Researcher: An aspartate sits in a loop just past a helix of our target, an ArsR family transcriptional regulator from a Candidatus Lokiarchaeota archaeon. The binder is a nanobody.

The target sequence is: MQTSRKLARLFSALSDETRIQILKLLDDGELTVNDIRDVIGTSLPAISYQLRILSSADLVKYDKRGRKKFFRISDAHVKKILNQGLIHVGEELMDDDSELEIVA

The starting design is: EVQLVESGGGVVQPGGSLRLSCAASGSVGTIRVMAWYRQAPGKQRELVALITRSGFIMSADSVKGRFTISRVNAKDTVYLQMNSLRPEDTALYYCYMIIRRRYDTPNYWGQGTLVTVSS

The two are predicted to dock like this:
């Protein structure tokens, strides 16, 4: 029962396109709120609100360094959940190290 | 100091193609995000496309199916292949990178390369 409620809250937090995009941005490392705002293209309060929802569901966490908060995905299980969802709904994952032929 | 070196801009007819490239030079650490932005006269700078180190891509709806972003991590270089160019793609295109270091979080912009699509 308690586990089912926690799981429902986790998927509820994942049920938003913007929050999925934030998680995808964080998949390979940490970013600040300003970095995420610059990429997503909305206001700082809007991004902070989305991060608060993700944090309350333990999907992201942050470390402070000086005056900045550096957000990251909470753990490897969150990354695995996201990837399995992408496989199920999408047809392919992007290759992390895919390269174009480069003639120097 | 990190410097972004852009190339590939120019003048092209509608329907044509251009390939932009941007390389980071200097003491470059891990580059988390590589991106292209553009700014047309009288408009705000907008994201064209980005690619993360893991390969996650976002692009503006106006360029989907026509522009392809890619990166070569070993060369700290990002590319933008622009096909089926239209006059509304005319803009100054900026390379942008998010780099993470232990004690700072520098973000870098290129100087811009001009793309003009006209007959």
């Amino acid at each position: 029962m308690q586990t089912s409620r926690k799981l429902a809250r986790l998927f509820s937090a994942l049920s938003d396109e913007t929050r999925i995009q934030i998680l995808k941005l964080l998949d390979d490392g940490e970013l600040t709120v300003n970095d995420i705002r610059d990429v997503i293209g909305t206001s700082l309060p809007a991004i902070s609100y989305q991060l608060r929802i993700l944090s309350s569901a333990d999907l992201v966490k942050y470390d402070k360094r000086g005056r900045k908060k550096f957000f990251r995905i909470s753990d490897a299980h969150v990354k695995k959940i996201l990837n399995q969802g992408l496989i199920h709904v999408g047809e392919e994952l992007m290759d992390d190290d895919s390269e174009l032929e480069i003639v120097a | 100091e990190v410097q972004l070196v852009e190339s590939g801009g120019g003048v092209v007819q509608p329907g044509g193609s251009l390939r932009l490239s941007c390389a980071a030079s200097g003491s470059v650490g891990t580059i988390r995000v590589m991106a292209w932005y553009r700014q047309a006269p009288g408009k705000q700078r907008e994201l064209v496309a980005l690619i993360t180190r893991s390969g996650f891509i976002m692009s503006a709806d106006s360029v989907k199916g026509r522009f392809t972003i890619s990166r070569v991590n070993a060369k700290d270089t990002v590319y933008l292949q622009m096909n089926s160019l239209r006059p509304e793609d005319t803009a100054l295109y900026y390379c942008y990178m998010i780099i993470r270091r232990r004690y700072d979080t520098p973000n870098y912009w290129g100087q811009g390369t001009l793309v003009t699509v006209s007959s």

How do they meet?

Modeller: Every structure and effect here comes from computer prediction, with nothing measured in a lab. Numbering is sequential along each chain, with no antibody scheme. That aspartate, the target's Asp28, hydrogen-bonds with the binder's Arg32 in CDR1 and the backbone of Arg53 and Ser54 in CDR2. The binder's Phe56 rests on the target's helical Lys24 and Leu25, while CDR3 reaches the target's Asp35.

Researcher: What does S54D/R100L do, in CDR2 and CDR3?

Modeller: It is disfavored by the calculation. Ser54 lies against the target's Asp28, and Arg100 forms a salt bridge with its Asp35. The variant has no reliable pose, but adding an acid and removing a base plausibly suits this acidic surface poorly.

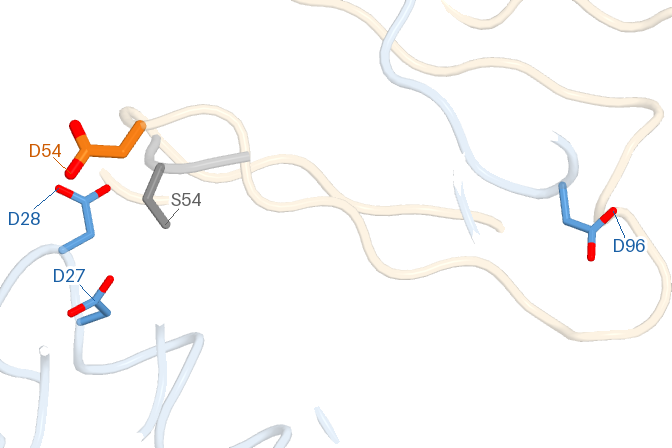
S54D near the target's Asp27, Asp28 and Asp96, with the old side chain gray, the new one orange and target residues blue. Throughout, dashed lines are the polar contacts of just the one model drawn; the text goes by what most predictions agree on, which may be fewer bonds.

Researcher: And T52I, in CDR2?

Modeller: Computed binding goes down sharply. Thr52 only grazes the target's Leu25 and Asp28, yet isoleucine leaves no dependable pose. The contacts don't explain so large a loss.

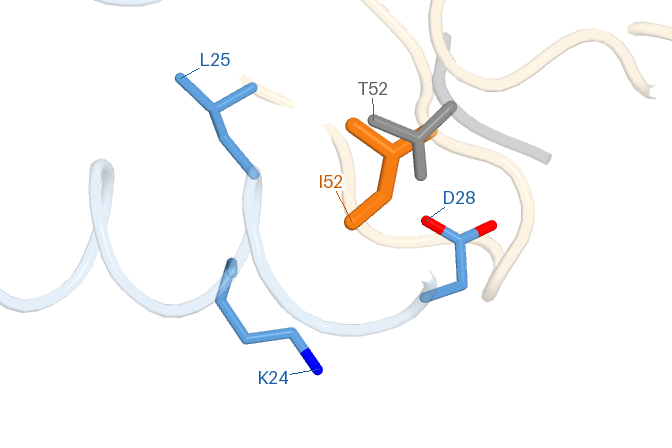
T52I beside the target's Lys24, Leu25 and Asp28.

Researcher: What about R32N/S54N?

Modeller: Computed binding is about unchanged, so the starting design remains the running best. The pose shifts, and Asn32 loses arginine's hydrogen bond to the target's Asp28 backbone, while the Asn54 side chain bonds to the target's Asp27 and Asp28. Loss and gain may cancel.

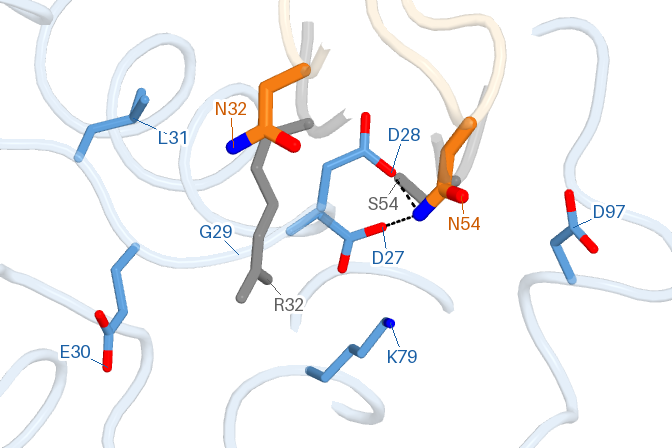
R32N/S54N with the target's stretch from Asp27 to Leu31.

Researcher: How does S54K/F56W/M58I fare, all in CDR2?

Modeller: It is predicted to stabilize the complex and becomes the running best. In a shifted pose, Lys54 forms a salt bridge with the target's Asp27. Where phenylalanine covered the target's Lys24 and Leu25, Trp56 spreads across Lys24, Asp27, Asn83, Leu86, Glu91 and Leu93, and hydrogen-bonds to Asp27. Ile58 keeps methionine's contact with the target's Gln21 and trades Ile40 for Leu25. Complementary charge and a broader ring probably help, though the mutations share the credit.

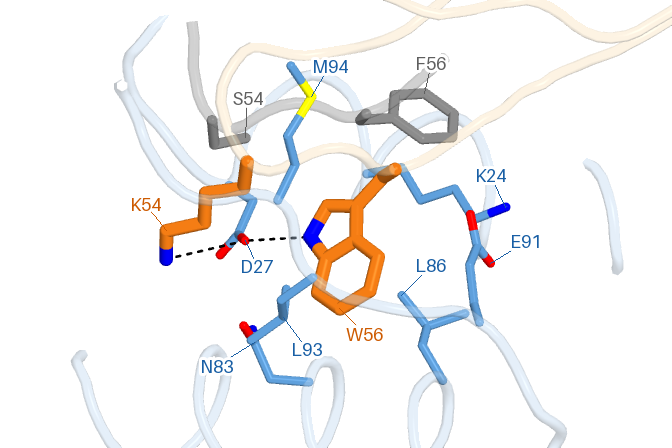
F56W and S54K among the target's Lys24, Asp27, Asn83, Leu86 and Leu93.

Researcher: From there, K54M/I57R/I58H?

Modeller: The calculation strongly disfavors it, and no credible pose emerges. Methionine cannot keep Lys54's salt bridge, and histidine is more polar than the isoleucine resting on the target's Leu25. Arginine may also disturb position 57, whose backbone bonds to the target's Lys24 and Glu91. Any of these could be responsible.

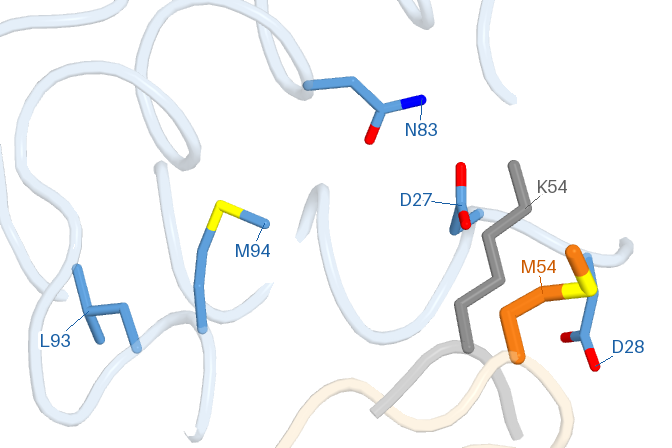
K54M near the target's Asp27, Asp28, Asn83 and Leu93.

Researcher: What happens with T52D?

Modeller: It is predicted to destabilize the complex greatly, leaving the pose uncertain. Thr52 has only slight contact with the target's Lys24 and Asp28. Since both a greasy and an acidic replacement fare badly, threonine's particular size and hydroxyl may support the loop.

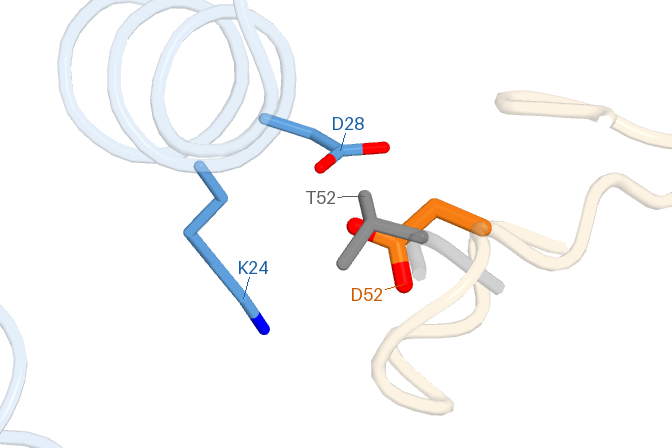
T52D beside the target's Lys24 and Asp28.

Researcher: And G55S, in the same loop?

Modeller: Computed binding falls steeply. Gly55 brushes the target's Glu91, Glu92 and Met94, whereas serine brushes Asp95, Asp96 and Ile102. The binder's Lys54 loses its backbone bond to Met94, and its Arg32 loses one to the target's Leu25. Glycine may permit a turn that a side chain strains.

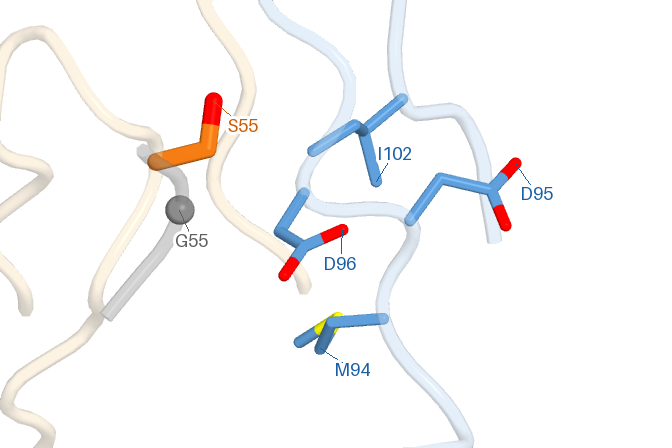
G55S with the target's Met94, Asp95, Asp96 and Ile102.

Researcher: What if it is paired, as G55S/Y96V?

Modeller: That is heavily disfavored by the calculation, with no trustworthy pose. Tyr96, at the base of CDR3, has just a glancing contact with the target's Val39. G55S is already costly alone, so valine's own effect is unclear.

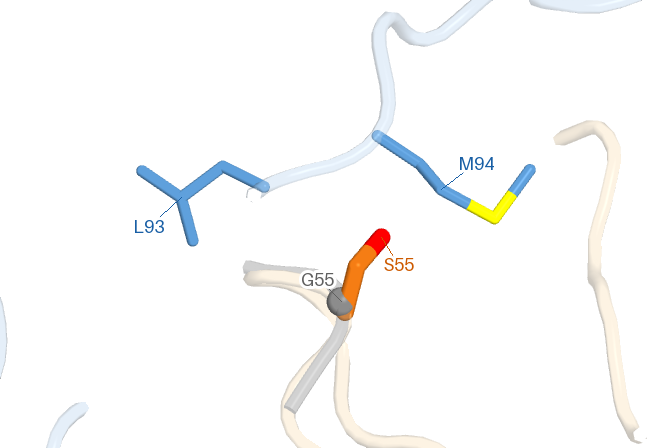
G55S near the target's Leu93 and Met94.

Researcher: How about L50F/I58Y, in CDR2?

Modeller: Computed binding drops a long way. Leu50 sits on the target's Leu25 and Val39, and Ile58 on its Gln21 and Leu25. The aromatic pair yields no settled pose, perhaps because the rings crowd a patch that smaller aliphatic side chains already cover.

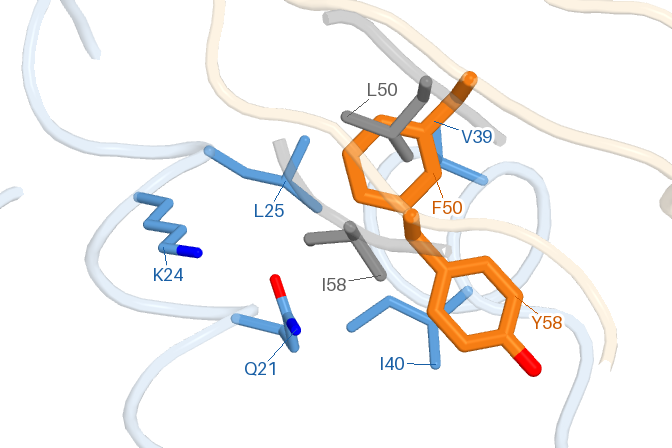
L50F/I58Y facing the target's Gln21, Leu25, Val39 and Ile40.

Researcher: What does R100Y do in CDR3?

Modeller: The calculation is essentially indifferent, and the mutation is not kept. In the running best, Arg100 no longer has its original salt bridge and merely skims the target's Gly29. Tyrosine makes no lasting contact as the pose shifts, so there seems little to lose here.

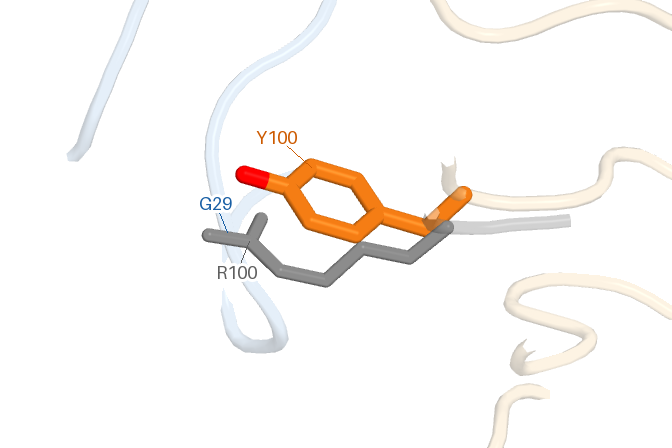
R100Y near the target's Gly29.

Researcher: And V33I, in CDR1?

Modeller: Computed binding goes up, making this the running best. Valine hardly reaches the target's Leu25, while isoleucine, a carbon larger, packs against it. Better hydrophobic filling apparently outweighs the loss of the backbone bond from the binder's Arg53 to the target's Asp28.

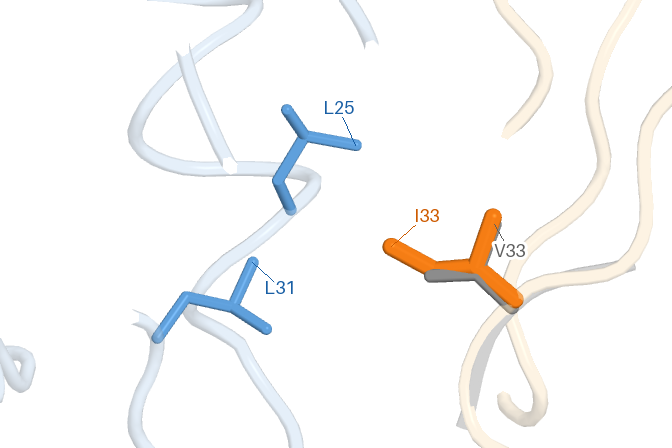
V33I beside the target's Leu25 and Leu31.

Researcher: What about R100E/Y103D, both in CDR3?

Modeller: The pair is favored by the calculation and carried forward. Glu100 gives up a hydrogen bond that arginine was making to the target's Asp28 backbone. Asp103 lightly meets the target's Phe70, where tyrosine had no stable contact. The benefit may be indirect: the binder's Thr52 now packs on the target's Leu25, and the backbones of Arg53 and Lys54 bond to Asp28.

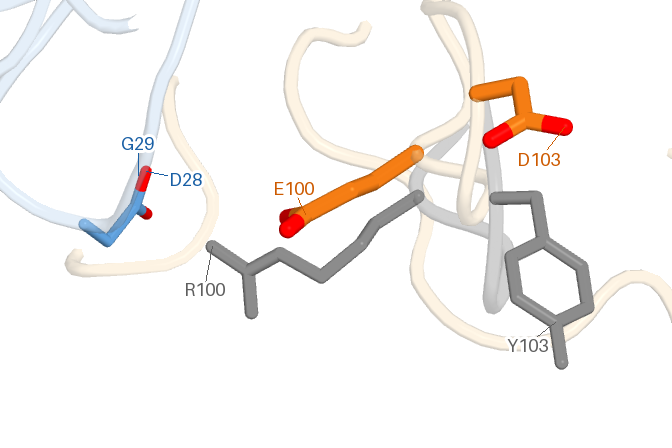
R100E/Y103D with the target's Asp28 and Gly29.

Researcher: Further along CDR3, P106A/N107S?

Modeller: This variant is predicted to stabilize the complex and takes over as the running best. Neither new residue holds the target, and of the old pair only Asn107 grazed it, at Asp38. However, the binder's Asp103 gains a backbone bond to the target's Arg65, and its Asp104 a salt bridge with the target's Lys68. The mutations may free the loop to reach these basic strand residues.

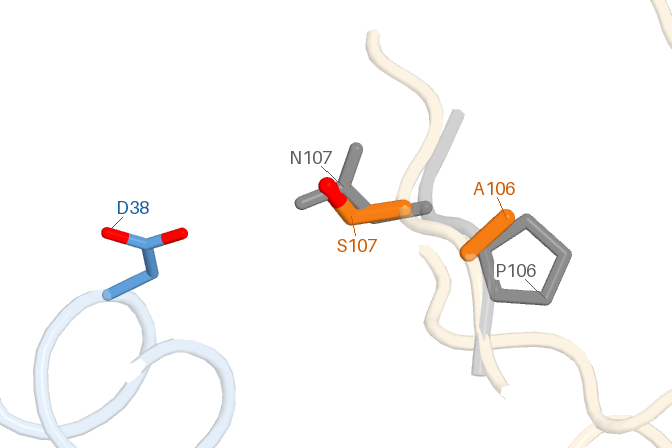
N107S and P106A near the target's Asp38.

Researcher: How does R32Y/T105Y do, in CDR1 and CDR3?

Modeller: Computed binding goes down substantially. Arg32 bonds to the backbone of the target's Leu25, Gly29 and Glu30 and forms a salt bridge with Asp28. Tyrosine keeps the Leu25 and Gly29 bonds but loses the others. Tyr105 swaps threonine's hydrogen bond to the target's Asp35 for packing on Glu30. New CDR2 contacts with the target's Met94 apparently cannot compensate.

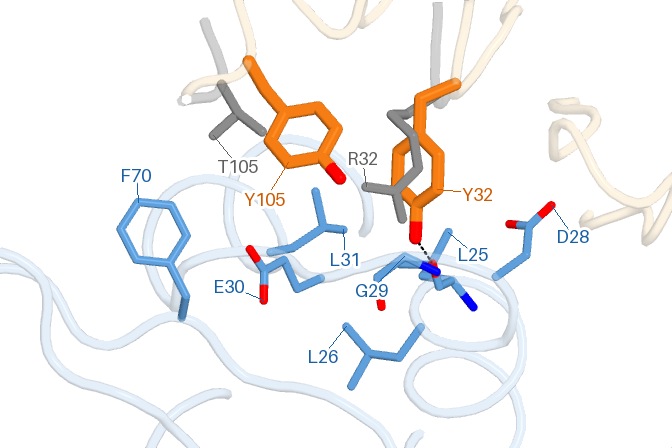
R32Y/T105Y with the target's Leu25, Asp28, Gly29, Glu30 and Phe70.

Researcher: And R53S/T105S?

Modeller: It is predicted to destabilize the complex. Ser53 keeps the backbone bond to the target's Asp28 and adds a side-chain bond, while Ser105 still bonds to the target's Asp35. The cost may lie elsewhere: the binder's Ile33 comes off Leu25, its Ile98 comes off Asp35, and its framework Tyr37 loses a bond to the target's Asp38.

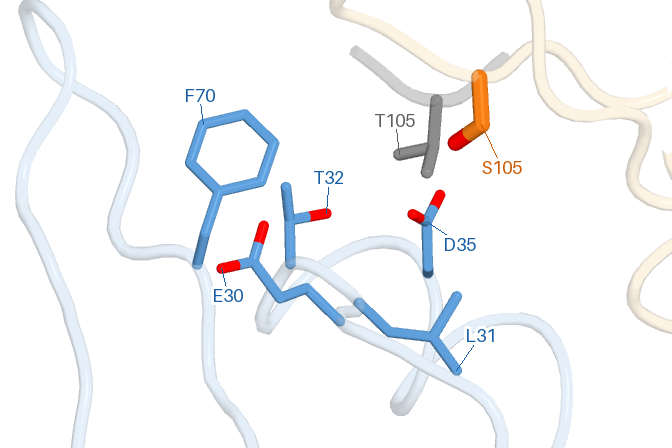
T105S near the target's Glu30, Thr32, Asp35 and Phe70.

Researcher: What comes of I51L/R53I/G55D, in CDR2?

Modeller: The calculation disfavors it by a wide margin. Leu51 loses isoleucine's contact with the target's Ile102. Ile53 retains the backbone bond to the target's Asp28, and Asp55 packs on its Met94. Replacing the glycine could again strain the turn, and the loop loses positive charge beside acidic residues, but the effects cannot be separated.

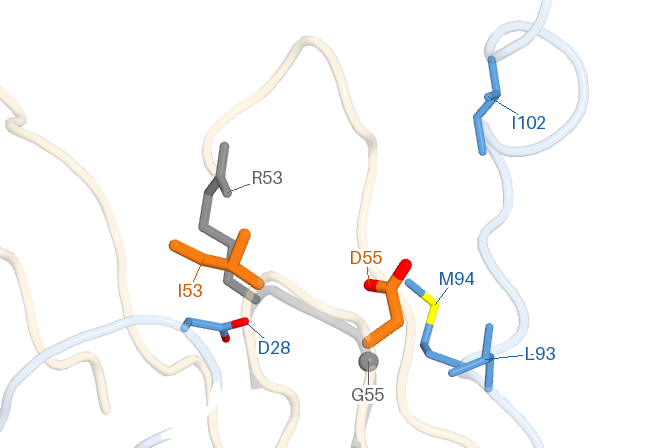
G55D and R53I with the target's Asp28, Leu93, Met94 and Ile102.

Researcher: What about R32D/R53S?

Modeller: A large drop in computed binding follows. Asp32 forfeits arginine's hydrogen bonds and salt bridge, and puts a negative charge next to the target's Asp28. Ser53 still bonds to Asp28, so repulsion and lost bonds at position 32 look the likelier cause, though neither mutation appears alone.

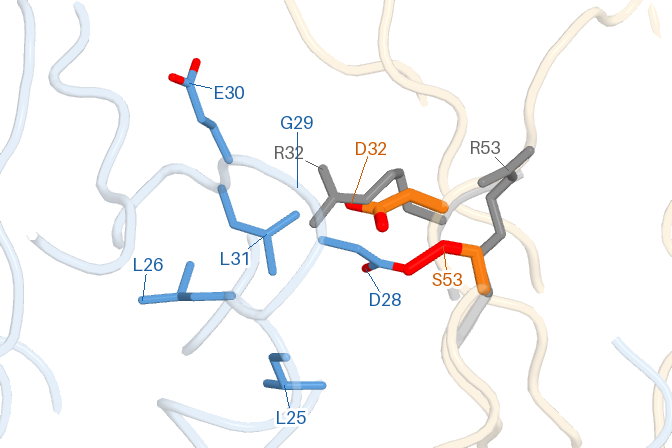
R32D/R53S beside the target's Leu25, Asp28, Gly29 and Glu30.

Researcher: And K54S, restoring the starting residue?

Modeller: That is predicted to destabilize the complex severely. Lys54 pairs with the target's Asp27, bonds to Asn83 and Asp28, and lies along Leu93. Serine manages only a hydrogen bond to Asp27, and neighboring CDR2 contacts fall away too. This single mutation shows that lysine matters in this design, probably through both charge and reach.

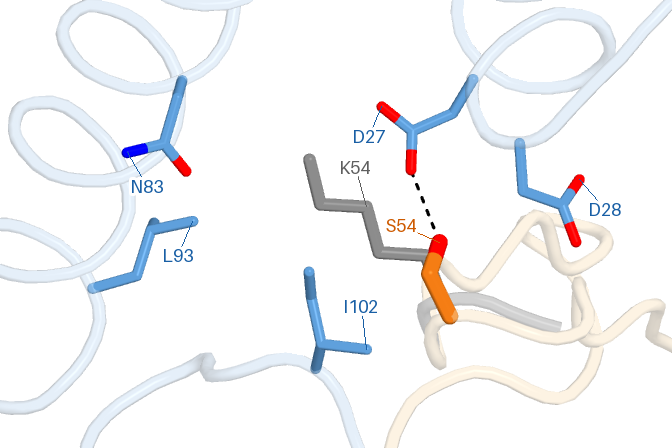
K54S among the target's Asp27, Asp28, Asn83 and Leu93.

Researcher: How does T52E/W56R fare?

Modeller: It is strongly disfavored by the calculation. The pose shifts, and Glu52 only skims the target's Leu25, where threonine packed. Arg56 bonds to and rests on the target's Lys24 but abandons the rest of tryptophan's broad footprint. Both mutations may contribute, given the other results at position 52.

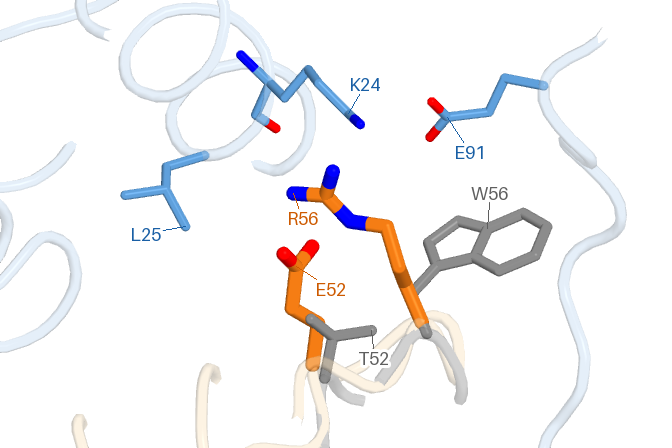
W56R and T52E near the target's Lys24, Leu25 and Glu91, with the old binder laid onto the new pose.

Researcher: Which design comes out best overall?

Modeller: The one carrying V33I/S54K/F56W/M58I/R100E/Y103D/P106A/N107S. Its computed binding is far above that of the start, and its interface is predicted with confidence.

Its sequence is: EVQLVESGGGVVQPGGSLRLSCAASGSVGTIRIMAWYRQAPGKQRELVALITRKGWIISADSVKGRFTISRVNAKDTVYLQMNSLRPEDTALYYCYMIIERRDDTASYWGQGTLVTVSS

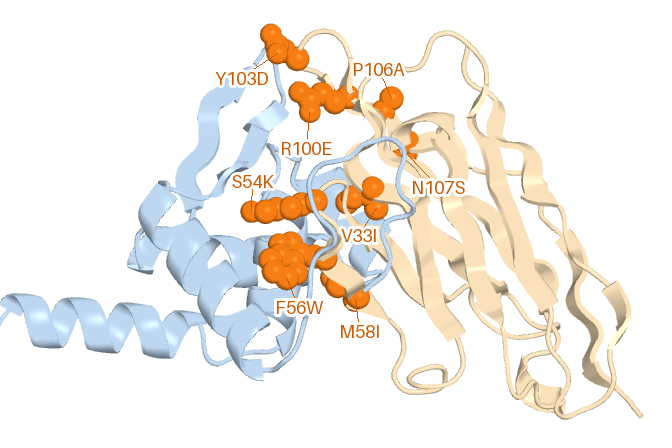
The whole final complex, with the target pale blue, the binder pale orange and side chains that differ from the start as orange spheres.

Researcher: So what does this target want from a binder?

Modeller: The predictions favor long, positive side chains at binder positions 32 and 54, facing the target's Asp28 and Asp27, with tryptophan at 56 spanning the surface from Lys24 to Leu93. Around the target's Leu25 they favor aliphatic residues: isoleucine at 33 and 58, and leucine at 50. Thr52 and Gly55 are best kept, despite their modest contacts.

In CDR3, the favored design has Ile98 and Thr105 on the target's Asp35, and acidic residues toward its Arg65 and Lys68, while position 100 is comparatively tolerant. The binder's framework from Ser70 to Ala74 also lies along the target's tail, though no variant probes it. The predictions argue against acids at 32, 52 or 54, paired aromatic rings at 50 and 58, and shortening Lys54 to serine.